# Substitutions in a helical minibinder against Hsp15

The site on the ribosome-associated heat shock protein Hsp15 from Bacteroidota posed a mixed chemical problem. Methionine, leucine and phenylalanine side chains lay among lysines, arginines and serines, on both helices and loops. A binder had to cover the nonpolar surface while leaving the polar groups either paired or solvated.

Target sequence: MSESKRIDKWLWSVRIFKTRSLATEACKGGKVKLNGDPVKPARELKAGDEISFKQSIITRTVKVLAFPPSRVAAKLVAGFMDDLTPAEEYQRLKDMRELGPSVFHTGKGRPTKRNRRKLDNLF

Starting minibinder, 87 residues: EPEYSEEALKFYIKNALRQARRYAKNPTRENYGEYFGYAMLTIEFLEEAMDEYEDNEEILKKLDKAHKVVIELAIKLFEKMKEEAAQ

Predicted structure:
Amino acid sequence: MSESKRIDKWLWSVRIFKTRSLATEACKGGKVKLNGDPVKPARELKAGDEISFKQSIITRTVKVLAFPPSRVAAKLVAGFMDDLTPAEEYQRLKDMRELGPSVFHTGKGRPTKRNRRKLDNLF
Amino acid sequence: EPEYSEEALKFYIKNALRQARRYAKNPTRENYGEYFGYAMLTIEFLEEAMDEYEDNEEILKKLDKAHKVVIELAIKLFEKMKEEAAQ
């Protein structure tokens, strides 16, 4: 069994998850589907497999193209997968991100002092 | 070098979770936008922090938990705001 073809390692290698542990937990928790079905973290991938997973606000779907030997730089990730995510998912993310600041600035175009204080208190 | 210390981030993560729980329990029509805006800004902060701390699993786990909670709040509020706009 090839270690480099495990779904949890692949997800980490292509930077979908920040660590292998997070990728493993996502598989165990049902946050990752392989060809529509829940998957165990050790499941061996093959080229052409379709993986869907929750990423931030949206669910992404990617097609496996290749298997890197280790975690790759962000600029190289596109060579290992095709993005099959419906455009509606990306549009929903864009809508939510644009709406958030917009509703703070309704009628004035500036955030309220209260909203800025809440964020400043987080930092 | 990360912008924030590990201890500062742990403190801010706890606060974000507390605020998200508070807002999720008591949303009103008058403040949906405020809570939604706060949630979206918090999501952006958490995602930046997760990039900064990609080599620290302890912090990443806490950030990931807070991230999931705040995302659920943001989606809930977004759907409520859409329903009201459709009426």
């Amino acid at each position: 069994m090839s270690e480099s073809k495990r779904i949890d390692k692949w997800l980490w290698s292509v930077r979908i998850f920040k660590t292998r542990s997070l990728a493993t937990e996502a598989c165990k928790g049902g946050k990752v589907k392989l060809n529509g079905d829940p998957v165990k973290p050790a499941r061996e991938l093959k080229a052409g497999d379709e993986i869907s997973f929750k990423q931030s606000i949206i669910t992404r779907t990617v097609k496996v193209l290749a298997f890197p030997p280790s975690r790759v730089a962000a600029k190289l990730v596109a060579g290992f997968m095709d993005d099959l995510t419906p455009a509606e998912e990306y549009q929903r993310l864009k809508d939510m991100r644009e709406l958030g600041p917009s509703v703070f600035h309704t009628g004035k175009g500036r955030p309220t002092k209260r909203n800025r204080r809440k964020l400043d208190n987080l930092f | 070098e990360p912008e924030y210390s590990e201890e500062a981030l742990k403190f801010y993560i706890k606060n974000a979770l507390r605020q998200a729980r508070r807002y999720a329990k008591n949303p009103t029509r008058e403040n949906y936008g405020e809570y939604f805006g706060y949630a979206m800004l918090t999501i952006e902060f958490l995602e930046e922090a997760m990039d900064e701390y990609e080599d620290n699993e302890e912090i990443l786990k806490k950030l990931d938990k807070a991230h999931k909670v705040v995302i659920e709040l943001a989606i809930k509020l977004f759907e409520k705001m859409k329903e009201e706009a459709a009426q």

All structures and binding effects described here were computed, and none was measured. Each mutant was compared with the parent sequence, meaning the best design up to that point. Substituted positions always belong to the binder.

## 1. G37→S

G37→S, in helix 2, was predicted to be neutral. Glycine had only grazed target G100, V103 and F104, whereas serine hydrogen-bonded to the G100 backbone and lay against F104. Binder E3 also gained a salt bridge to target R116. The added contacts brought no evident advantage, and glycine was retained.

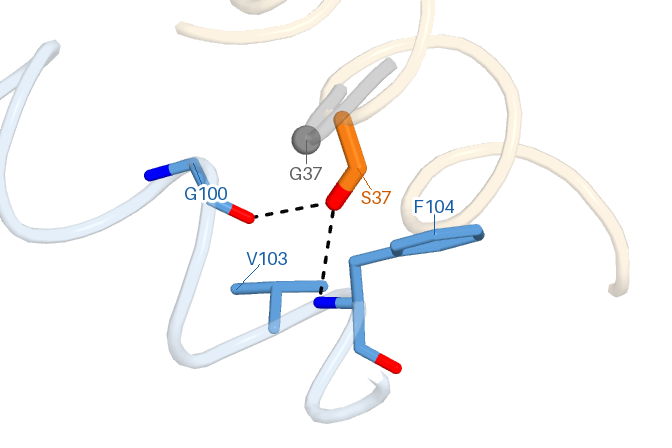
G37→S beside target G100, V103 and F104, with the old side chain in gray, the new one in orange and target residues in blue. Only one of the repeated predictions is pictured each time, with dashes for its possible hydrogen bonds; the text follows the consensus of the predictions, so the two can differ.

## 2. E47→I

Predicted affinity fell sharply with E47→I, in helix 2. The glutamate had formed a hydrogen bond to target S56 and a salt bridge to target R97. An isoleucine side chain can make neither, which may explain why the mutant could not be placed reliably on the target.

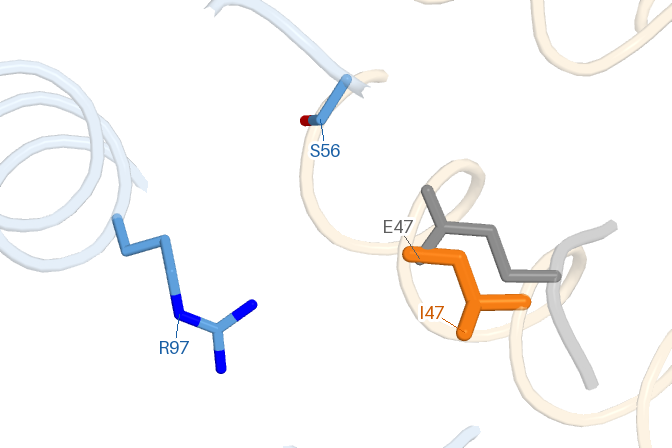
E47→I with target S56 and R97.

## 3. I71→K

I71→K, in helix 3, gave a much poorer predicted binder. Isoleucine had rested against target S56, and with lysine no dependable complex emerged. A long, charged side chain was probably hard to accommodate so close to this target loop.

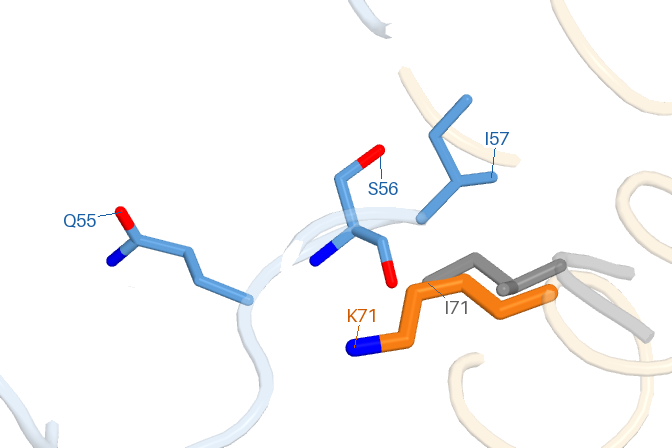
I71→K near target Q55, S56 and I57.

## 4. Y38→W

The helix 2 mutant Y38→W ranked higher and became the parent sequence. Both rings contacted target L122, although the binder shifted on the target. The larger indole may have covered this nonpolar region better, but the shift made a purely local explanation uncertain.

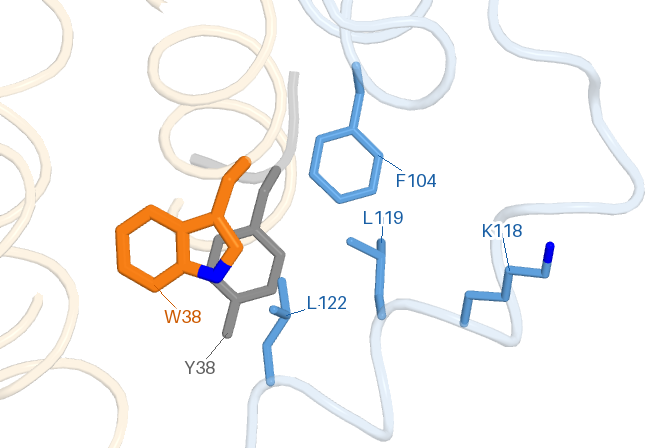
Y38→W among target F104, K118, L119 and L122.

## 5. F36→W

F36→W, also in helix 2, was predicted to be strongly deleterious. Phenylalanine had fitted against M96, L99 and G100 on a target helix, while the mutant had no trustworthy binding arrangement. The space there plausibly suited a phenyl ring but not a bulkier indole.

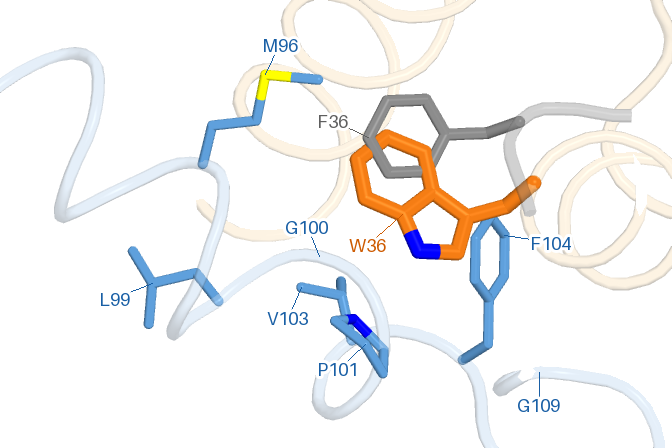
F36→W with target residues including M96, L99, G100 and F104.

## 6. E47→Y

E47→Y ranked far lower. In this parent sequence the glutamate was hydrogen-bonded to target S56, and its replacement left the binder's placement uncertain. Tyrosine's hydroxyl did not spare it the fate of isoleucine, suggesting that the position needed the charge or shape of glutamate.

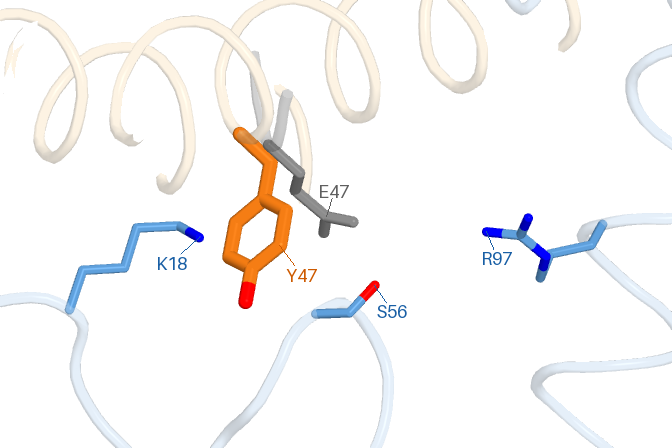
E47→Y alongside target K18, S56 and R97.

## 7. Y12→W

Predicted affinity was essentially unchanged by Y12→W, in helix 1, and tyrosine stayed. Tryptophan kept the contact with target F123 and added target L119. However, the binder shifted, its A16 and W38 lost target F123 and L122 respectively, and its K68 approached the like-charged target K31. Gains and losses may have cancelled.

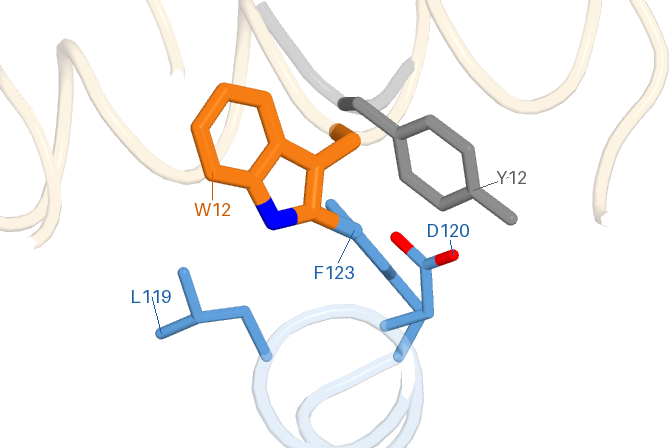
Y12→W with target L119, D120 and F123.

## 8. Q19→R

Q19→R, in helix 1, ranked about level with the parent sequence and was not kept. Glutamine had made marginal contact with target L122, and arginine hydrogen-bonded to that residue's backbone. Binder N15 meanwhile lost contact with target F123, possibly offsetting the new bond.

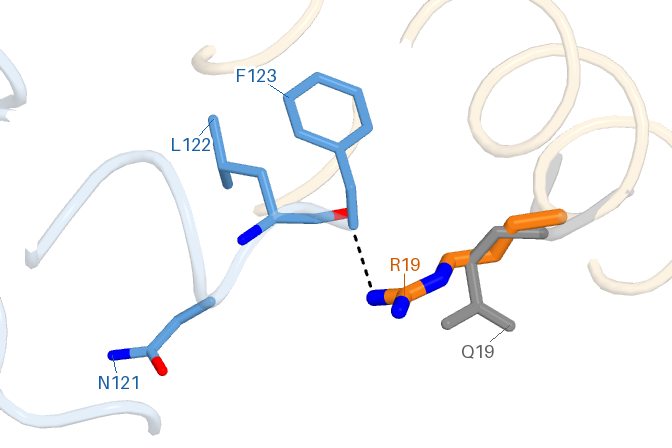
Q19→R near target N121, L122 and F123.

## 9. D51→W

With D51→W, in helix 2, predicted affinity fell. Aspartate had formed a salt bridge with target K18, whereas tryptophan merely lay against the lysine. Nonpolar contact was apparently an inadequate replacement for the charge pair.

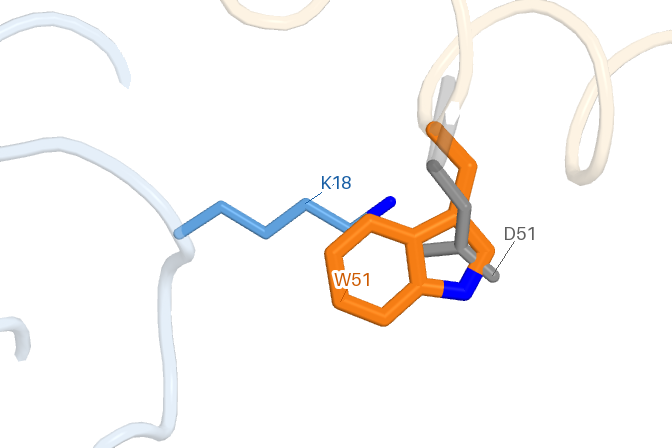
D51→W beside target K18.

## 10. F78→N

The helix 3 mutant F78→N was a far poorer predicted binder. Phenylalanine had covered target R92, D95, M96 and L99, and no reliable complex was obtained with asparagine. A small polar amide probably could not replace the ring's broad contact with this target helix.

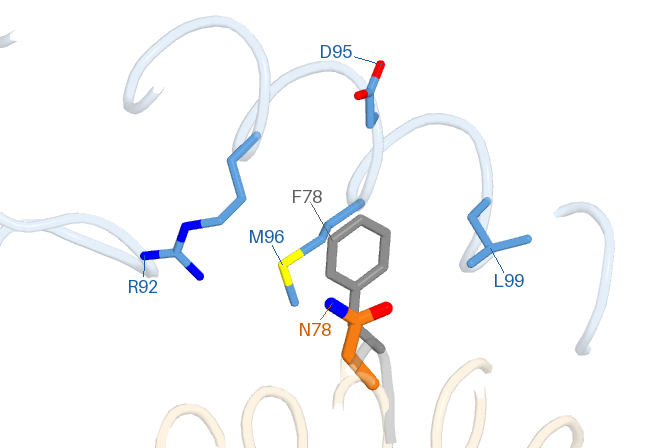
F78→N with target R92, D95, M96 and L99.

## 11. I75→F

I75→F, in helix 3, was predicted to be neutral and was not carried forward. Phenylalanine turned glancing contacts with target I57, R92 and M96 into close ones, and the binder moved. Binder E47 exchanged its hydrogen bond to target S56 for a salt bridge to target R97, and binder E57 and L60 reached target T19. Binder M40 and H67 lost target I57 and S56 respectively, so the ring seemed mainly to redistribute contacts.

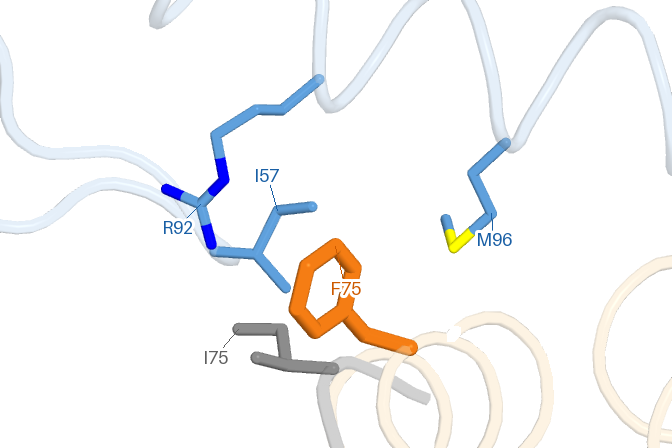
I75→F among target I57, R92 and M96.

## 12. I71→A

Predicted affinity rose with I71→A, which joined W38 in the parent sequence. Isoleucine had pressed against target S56 and I57. Alanine only brushed them, and binder E47 regained its salt bridge to target R97. Together with the lysine result, this suggested that a small residue at position 71 left room for the neighbouring interface to settle.

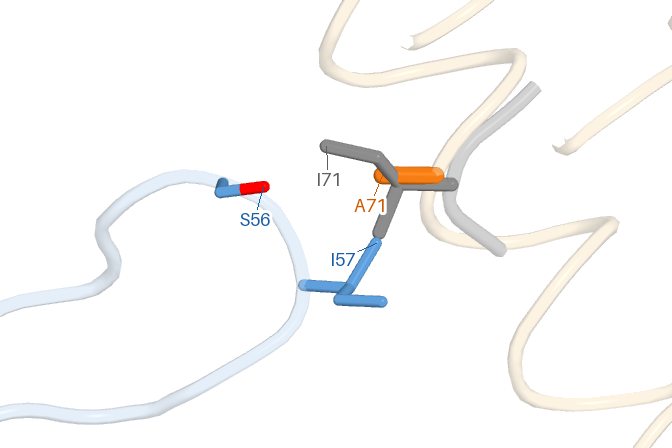
I71→A beside target S56 and I57.

## 13. Q19→R

In the parent sequence carrying A71, Q19→R was again predicted to be neutral, and glutamine remained. Glutamine had no persistent target contact here, while arginine once more bonded to the backbone of target L122. That hydrogen bond may have been worth little more than those it replaced with water.

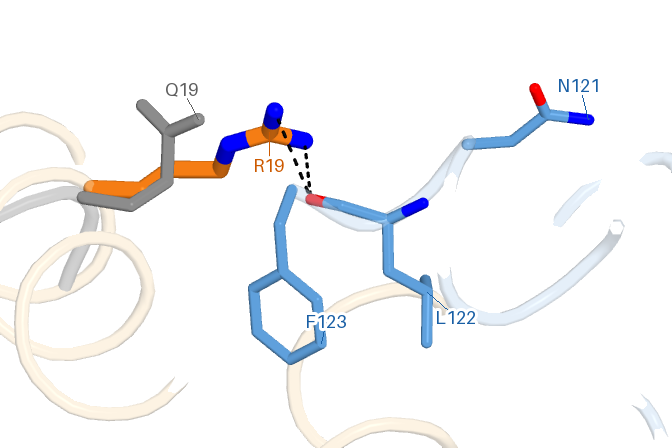
Q19→R with target N121, L122 and F123.

## 14. F78→Y

F78→Y gave a better predicted binder and was carried forward. Tyrosine stayed against target R92, M96 and L99 but lost the close contact with target D95. Unlike asparagine, it preserved the aromatic ring that this position appeared to need. The contacts did not explain its advantage over phenylalanine.

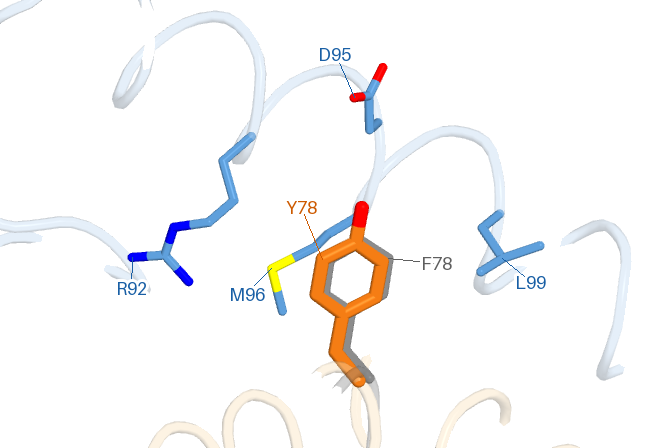
F78→Y alongside target R92, D95, M96 and L99.

## 15. T42→F

T42→F, in helix 2, ranked lower. Threonine had scarcely reached target L122, whereas phenylalanine contacted target F123, as did binder W38 in this mutant. These added contacts did not account for the decline, though the bulkier side chain may have introduced strain.

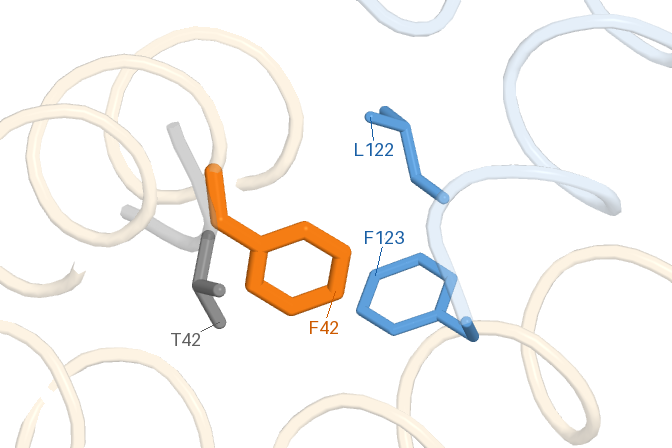
T42→F near target L122 and F123.

## 16. K68→N

K68→N, in helix 3, was predicted to be beneficial and was kept. Both side chains lay against target K31, and binder W38 gained contact with target F123. Replacing lysine with a neutral amide probably relieved repulsion between neighbouring positive charges while keeping the position polar.

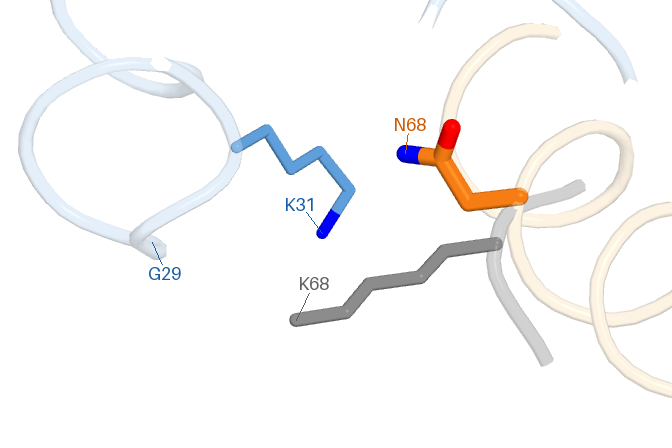
K68→N with target G29 and K31.

## The resulting design and the target's preferences

The best design overall carried Y38→W + K68→N + I71→A + F78→Y. It ranked far higher than the starting sequence, and its interface was predicted with confidence.

Final sequence: EPEYSEEALKFYIKNALRQARRYAKNPTRENYGEYFGWAMLTIEFLEEAMDEYEDNEEILKKLDKAHNVVAELAIKLYEKMKEEAAQ

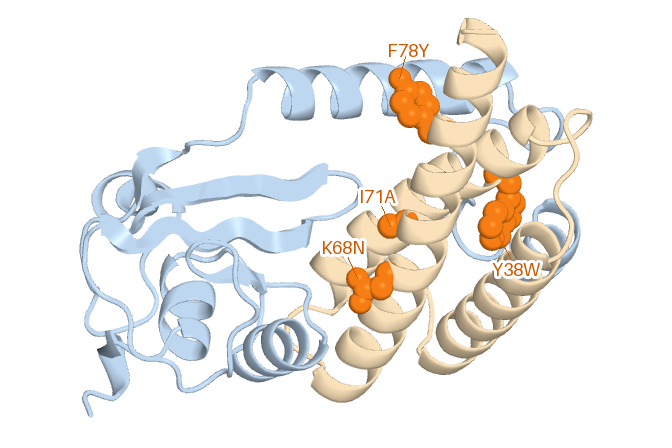
The whole final complex, with the target in pale blue, the binder in pale orange and the side chains that differ from the start as orange spheres.

The predictions favored an interface carried by binder helices 2 and 3. Binder F36, M40, Y78 and M81 covered the target helix around M96 and L99, with binder I75 against target I57. Position 36 preferred phenylalanine to tryptophan, and position 78 called for an aromatic ring, with tyrosine the best of those tried. Tryptophan was favored at position 38, where it finally contacted target F104 and F123.

Among polar contacts, the predictions favored keeping binder E47 opposite target S56 and R97, and binder D51 opposite target K18. They also preferred a neutral amide at position 68, beside target K31, and a small side chain at position 71. They disfavored replacing either acid with a nonpolar or aromatic residue, placing lysine at 68 or 71, enlarging 36 or 42, and removing the ring at 78. Extra contacts from positions 12, 19, 37 and 75 offered no predicted gain.